The target, an S100/CaBP-9k-type calcium binding subdomain-containing protein from Acanthomorphata, posed a problem of mixed chemistry: a binder had to cover a patch of aliphatic, aromatic and sulfur-bearing side chains while accommodating a polar, largely acidic rim. Every structure and outcome described here was predicted by computation, and none was measured.

Target sequence: MTMTDLETSMATIIAVFQKYSEREGDKHKLKKSELKDLLHDELPDLMAHVKDQAALDSLMESLDSDGDAECDFQEFMTFISMVTVCCHEFFEHEDE

Starting minibinder, 82 residues: SSKKRREARGLMRMLLALRRMFRGAKAAGDKRTAKIAKGLTHLFLDDSSDALEDFIKEVGEEDPDAKEAMKVMAQIEEVLAQ

Structure prediction before any mutation:
């Protein structure tokens, strides 16, 4: 059985999250160090827009679920969704 | 400079999408989603404002796209103030 491109993409997103969340502590959440590593290694184009530490700290804080300094999968998916929409909007009318 | 104009228009679309997502989340009482939208808005505005300001300097403040860029940046600053 061969997965569709969409099914493969969804499985990859889950696998990327687990790759970093399973390193230490609660294996179902990303602590700040794991999230920082994920952003740098998996989303280098997004990180190219980070101009200083204050912007990065603000982003990291926005992904903090329940104030426990960790990002759960639901918050991660919300973040991914928004970045995807931003990319879609940026390119949709490129030649306008 | 058509490359900078295309970039400016793309940045404006992206920022307005973030504003829409923030306002939608706030209207729905979805505090978590609104917080993430605001964080992304802060991140992209810092980089976008430099590129938009460079575009405005190149084409002049009377250019229609330059006027829109100034309006969009002001609208996005209102998001960050909430």
């Amino acid at each position: 059985m061969t997965m569709t491109d969409l099914e493969t993409s969804m499985a990859t997103i889950i696998a990327v999250f687990q790759k970093y969340s399973e390193r230490e502590g609660d294996k179902h959440k990303l602590k700040k160090s794991e999230l920082k590593d994920l952003l740098h290694d998996e989303l280098p184009d997004l990180m190219a827009h980070v101009k200083d530490q204050a912007a990065l700290d603000s982003l990291m804080e926005s992904l903090d679920s329940d104030g426990d300094a960790e990002c759960d999968f639901q918050e991660f998916m919300t973040f991914i969704s928004m970045v995807t929409v931003c990319c879609h909007e940026f390119f949709e009318h490129e030649d306008e | 400079s058509s490359k900078k104009r295309r970039e400016a228009r793309g940045l404006m679309r992206m920022l307005l999408a973030l504003r829409r997502m923030f306002r939608g989340a706030k209207a729905a009482g979805d505090k978590r989603t609104a917080k993430i939208a605001k964080g992304l808005t802060h991140l992209f505005l810092d980089d976008s404002s430099d590129a938009l300001e460079d575009f405005i300097k190149e084409v002049g403040e009377e250019d229609p796209d330059a006027k829109e860029a100034m309006k969009v940046m002001a609208q996005i600053e209102e998001v960050l103030a909430q």

Each round applied substitutions to the working design, the best variant so far, and was judged against it.

## Round 1: A17→H and K35→Y

A17, on binder helix 1, lay against target E89, while K35, on helix 2, touched target S62 and hydrogen-bonded to the backbone of target E61. The variant scored far below the working design. H17 reached target V85 and E89, and Y35 met target S62 and S65 without the hydrogen bond. Binder R20 lost its salt bridge to target E89, suggesting crowding by histidine, although either substitution could have been responsible.

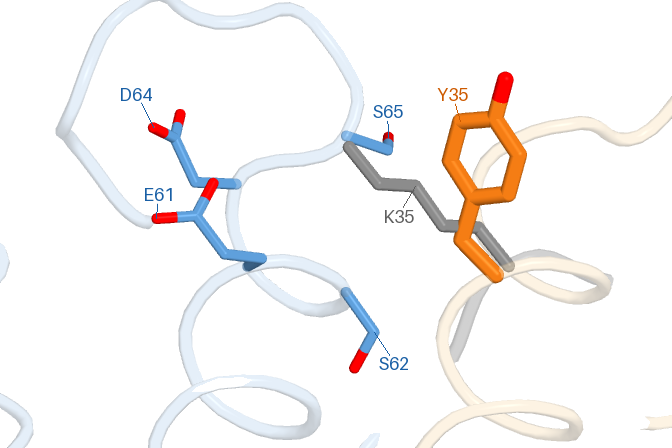
K35→Y near target E61, S62 and S65, with the old side chain gray, the new one orange and target residues blue. Each close-up shows one of several predicted models, with close polar atoms joined by dashes; the text follows the consensus of the predictions, so the two can differ.

## Round 2: R9→W and D50→S

R9, on helix 1, had no steady target contact, whereas D50, on helix 2, formed a salt bridge with target K51. The calculation showed no real preference. Neither new residue engaged the target, so that ion pair probably contributed little.

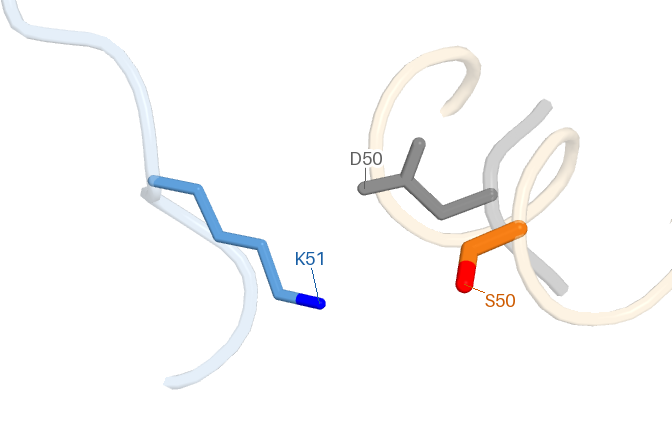
D50→S beside target K51.

## Round 3: L40→H and L43→I

Both leucines projected from helix 2, L40 onto target L59, F79, M82 and V83, and L43 onto target L46, V50 and A55. The pair was heavily disfavored by the calculation. No reliable binding arrangement emerged. Burying a polar histidine among nonpolar groups was a plausible cause, but its effect was not isolated.

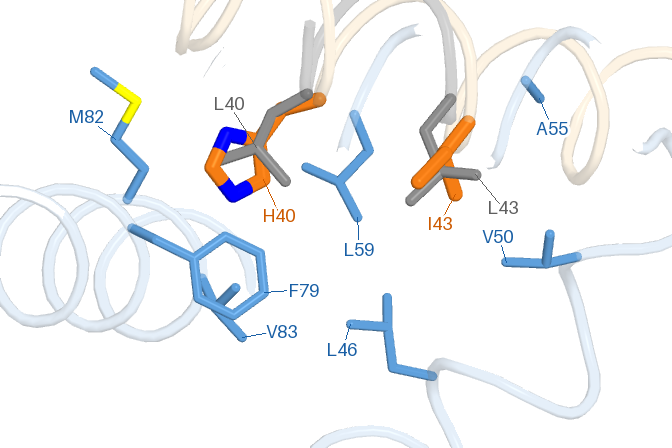
L40→H and L43→I among target L46, V50, L59, F79 and M82.

## Round 4: L11→M

L11, on helix 1, rested against target F90. The variant scored about level with the working design. Methionine kept the contact, apparently serving as an equivalent nonpolar partner for the ring.

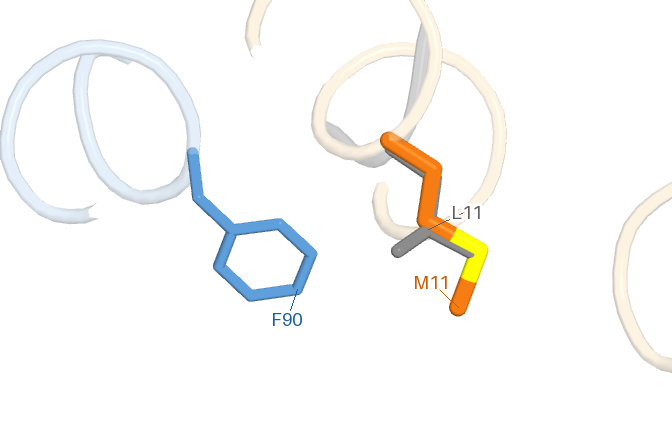
L11→M beside target F90.

## Round 5: R9→V and R13→K

R9 lacked a steady partner, but R13, also on helix 1, lay along target E89 and hydrogen-bonded to the backbone of target E89 and F90. This variant underperformed in silico. V9 stayed unengaged, K13 touched only target H93, and binder R20 lost its salt bridge. Lysine probably could not reproduce the multiple hydrogen bonds of a guanidinium group, though V9 may have contributed.

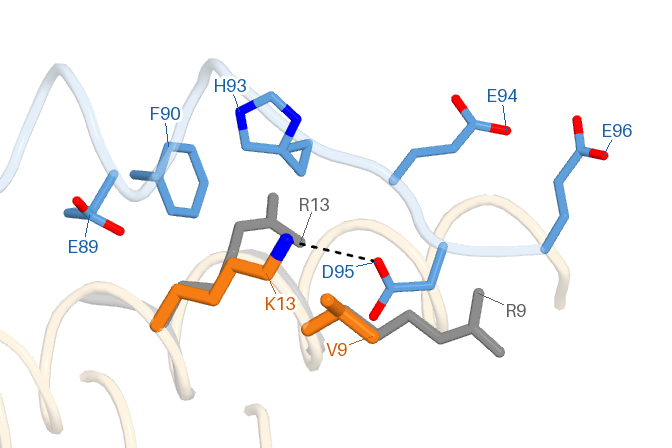
R13→K and R9→V with target E89, F90, H93 and E94.

## Round 6: L43→R

L43 sat against target L46, V50 and A55. The arginine variant was expected to be a much weaker binder. It could not be placed on the target with confidence, likely because these nonpolar neighbors offered nothing to compensate a buried charge.

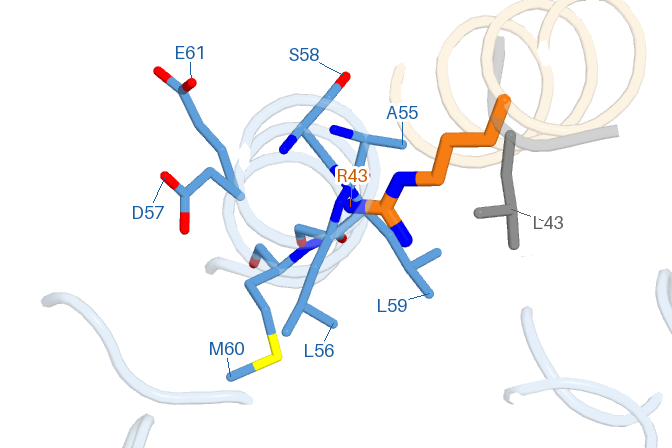
L43→R, laid onto the earlier design's pose, near target A55, L56, S58 and L59.

## Round 7: H42→R

H42, on helix 2, hydrogen-bonded to target S58. Predicted binding was essentially unchanged. Arginine preserved the bond and added contact with target A55, suggesting that either polar side chain could serve.

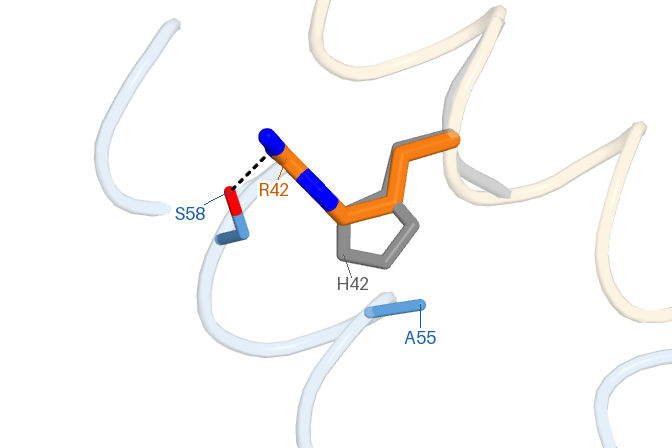
H42→R beside target A55 and S58.

## Round 8: A37→M

The methyl group of A37, on helix 2, touched target M82. Methionine scored far below alanine. The complex had no dependable predicted geometry, consistent with a space too tight for a long side chain.

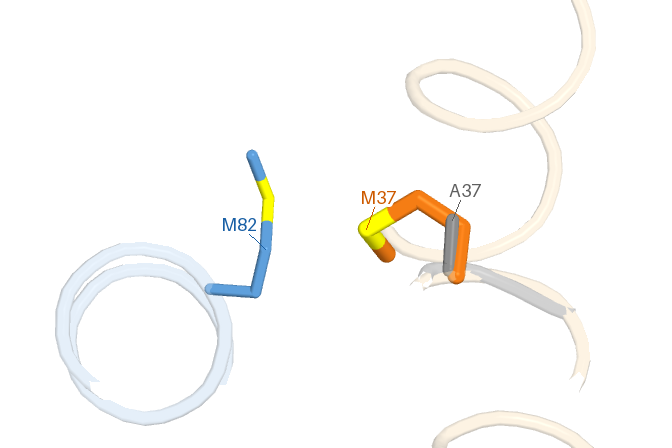
A37→M beside target M82.

## Round 9: A17→G

This substitution removed the methyl group that met target E89. The variant underperformed by a wide margin in silico. G17 made no steady contact, and glycine's flexibility may also have destabilized helix 1.

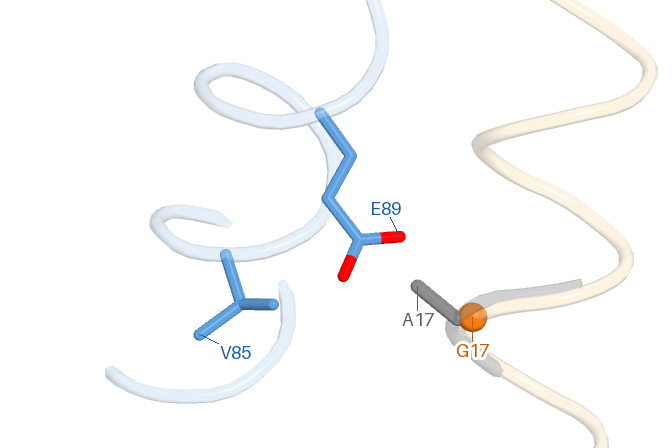
A17→G near target V85 and E89.

## Round 10: R32→E

R32, on helix 2, lay against target E75 and formed a salt bridge with it. The charge reversal was neither favored nor disfavored. E32 touched target S65 and remained near the like charge of target E75, where solvent may have screened the repulsion.

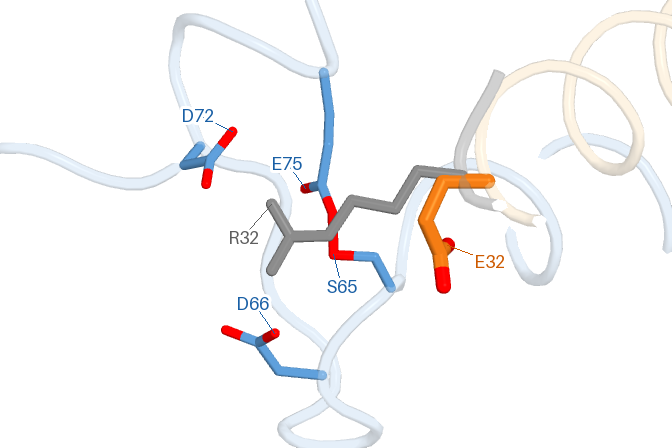
R32→E among target S65, D66, D72 and E75.

## Round 11: K3→P and L40→T

K3, near the start of helix 1, had no steady target contact, while L40 touched target L59, F79, M82 and V83. The variant outperformed the working design in silico, and both substitutions were carried forward. P3 remained unengaged, and T40 retained target F79 and M82. Binder L43 gained target L59 and F79, and binder E7 reached target F90. The smaller threonine may have let the helices settle differently, although an effect of proline could not be excluded.

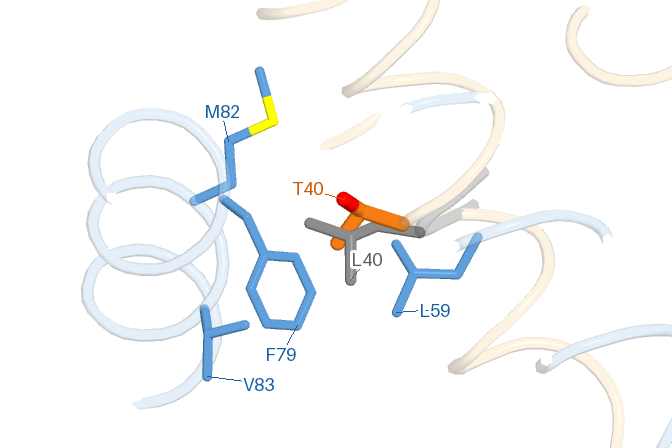
L40→T among target L59, F79, M82 and V83.

## Round 12: A17→V and E62→D

A17 still met target E89, and E62, in a binder loop, had no steady target partner. The result was expected to be a weaker binder. V17 kept its contact and D62 made none, but binder E7, R13 and L43 each lost packing, despite new hydrogen bonds from binder D46. Valine's branched shape may have suited this helical position poorly, though it was not tested alone.

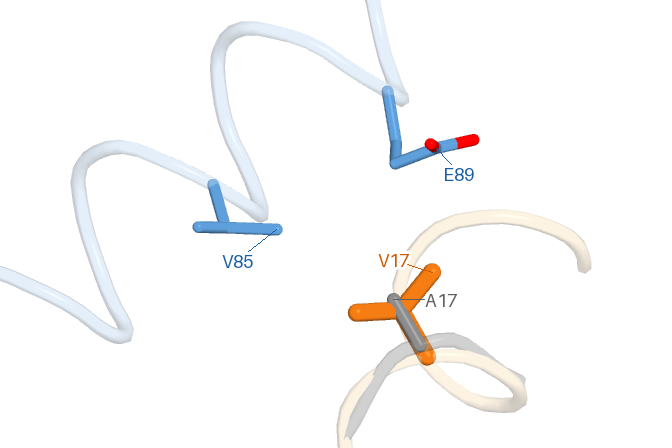
A17→V near target V85 and E89.

## Round 13: T33→Y and G39→M

On helix 2, T33 only grazed target T78 and M82, as G39 did target S58, L59 and S62. The calculation strongly disfavored the pair. Y33 pressed against target T78 and M82, and M39 against target S58 and L59. Other contacts shifted, with binder E7 leaving target F90, and binder R13 and R32 losing polar links to target E92 and D72. Bulk at one or both positions probably disturbed the wider fit.

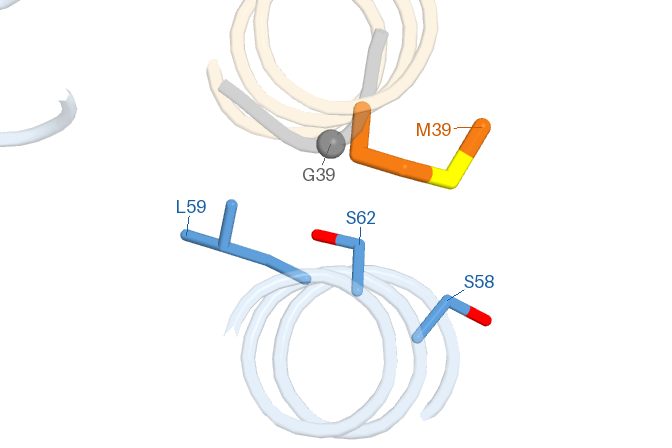
G39→M near target S58, L59 and S62.

## Round 14: F44→M and K57→E

F44 contacted target L46, V83 and C86, while K57, farther along helix 2, had no steady target partner. The variant performed comparably to the working design in silico. E57 stayed unengaged and M44 covered the same residues as phenylalanine, implying that an aromatic ring was unnecessary.

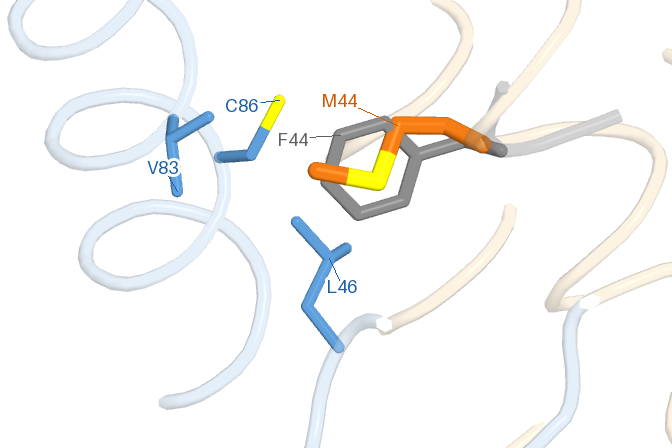
F44→M among target L46, V83 and C86.

## Round 15: D47→Y

D47, on helix 2, touched and hydrogen-bonded to target H49 and formed a salt bridge with target K51. Tyrosine scored above aspartate and entered the working design. Y47 gave up those polar bonds and lay against target L46 and H49, while binder D46 gained hydrogen bonds to the backbone of target K51 and D52. The ring probably extended the nonpolar interface enough to offset contacts lost elsewhere. The binder D46 bonds seemed insufficient alone, having appeared without net benefit in rounds 12 and 14.

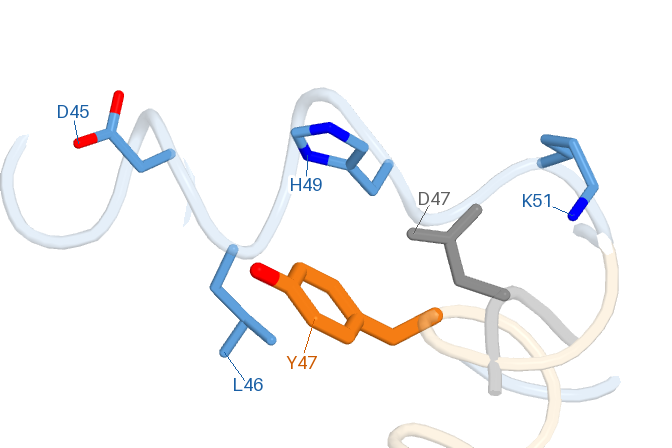
D47→Y among target D45, L46, H49 and K51.

## Round 16: L43→V

L43 now touched target L46, V50 and L59. Shortening it made no appreciable difference to the prediction. V43 met target L46, A55 and L59, so a smaller hydrocarbon appeared adequate in this background.

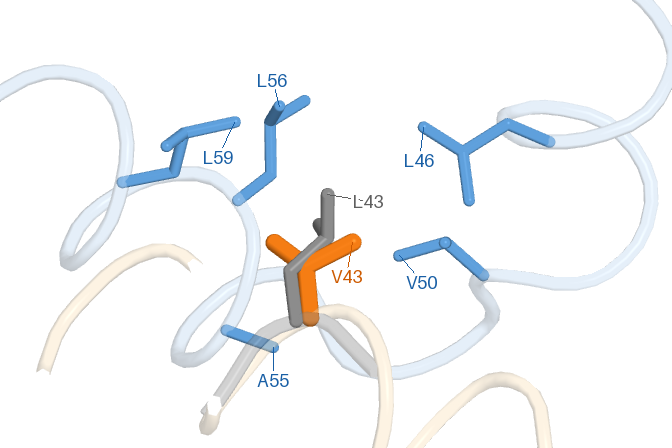
L43→V among target L46, V50, A55 and L59.

## Round 17: L11→M

In the updated working design, L11 still rested on target F90. The two residues again scored about equally. M11 retained the contact, suggesting that the intervening substitutions had not altered this position's tolerance.

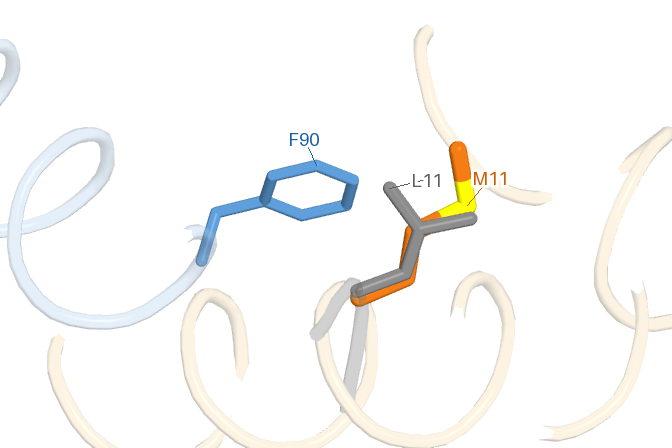
L11→M next to target F90.

## Round 18: F44→L

F44 remained against target L46, V83 and C86. The leucine variant was expected to bind about as well. L44 kept only target C86, while binder L43 gained target L56, which may have compensated.

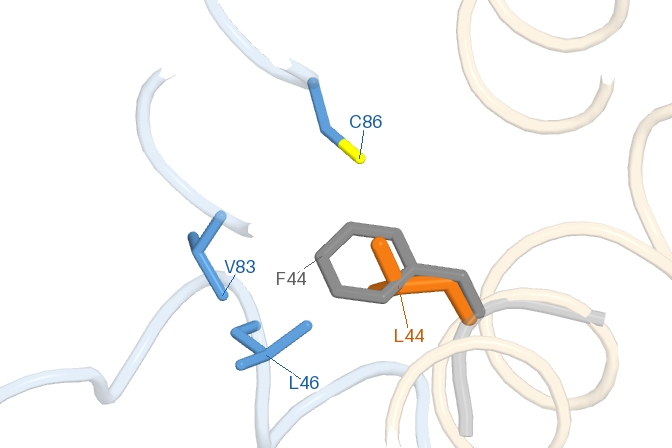
F44→L with target L46, V83 and C86.

## Interface preferences

The best design came from round 15. It carried K3→P, L40→T and D47→Y and scored far above the starting sequence.

Final sequence: SSPKRREARGLMRMLLALRRMFRGAKAAGDKRTAKIAKGTTHLFLDYSSDALEDFIKEVGEEDPDAKEAMKVMAQIEEVLAQ

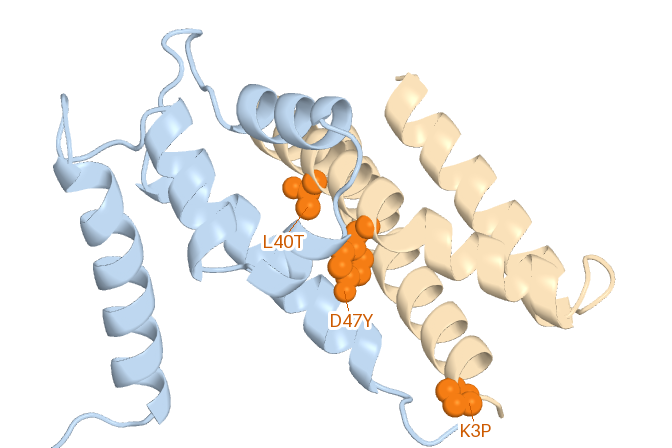
The final complex, with the target pale blue, the binder pale orange and side chains that differ from the start as orange spheres.

The predictions favored a largely nonpolar face spread over two binder helices. On helix 1, L11, M14, L18 and M21 covered target M82, V85, C86 and F90. On helix 2, I36, T40, L43 and F44 covered the surface around target L46, L59, F79 and M82, and Y47 extended it to target H49. Binder positions 11, 43 and 44 accepted other nonpolar residues, position 47 favored tyrosine over aspartate, and compact threonine at 40 was favored in company with P3. Binder M14, L18, M21 and I36 were never varied, so their roles rested on modelled contacts alone.

At the rim, the favored designs kept binder R13 and R20 directed at target E89, whereas the salt bridges from binder R32 and D50 appeared dispensable. Alanine was preferred at binder positions 17 and 37. The calculations argued against glycine at 17, a long side chain at 37 and a positive charge at 43. With less certainty, because the substitutions were paired, they also argued against lysine at 13, histidine at 40 and added bulk at 17, 33 or 39.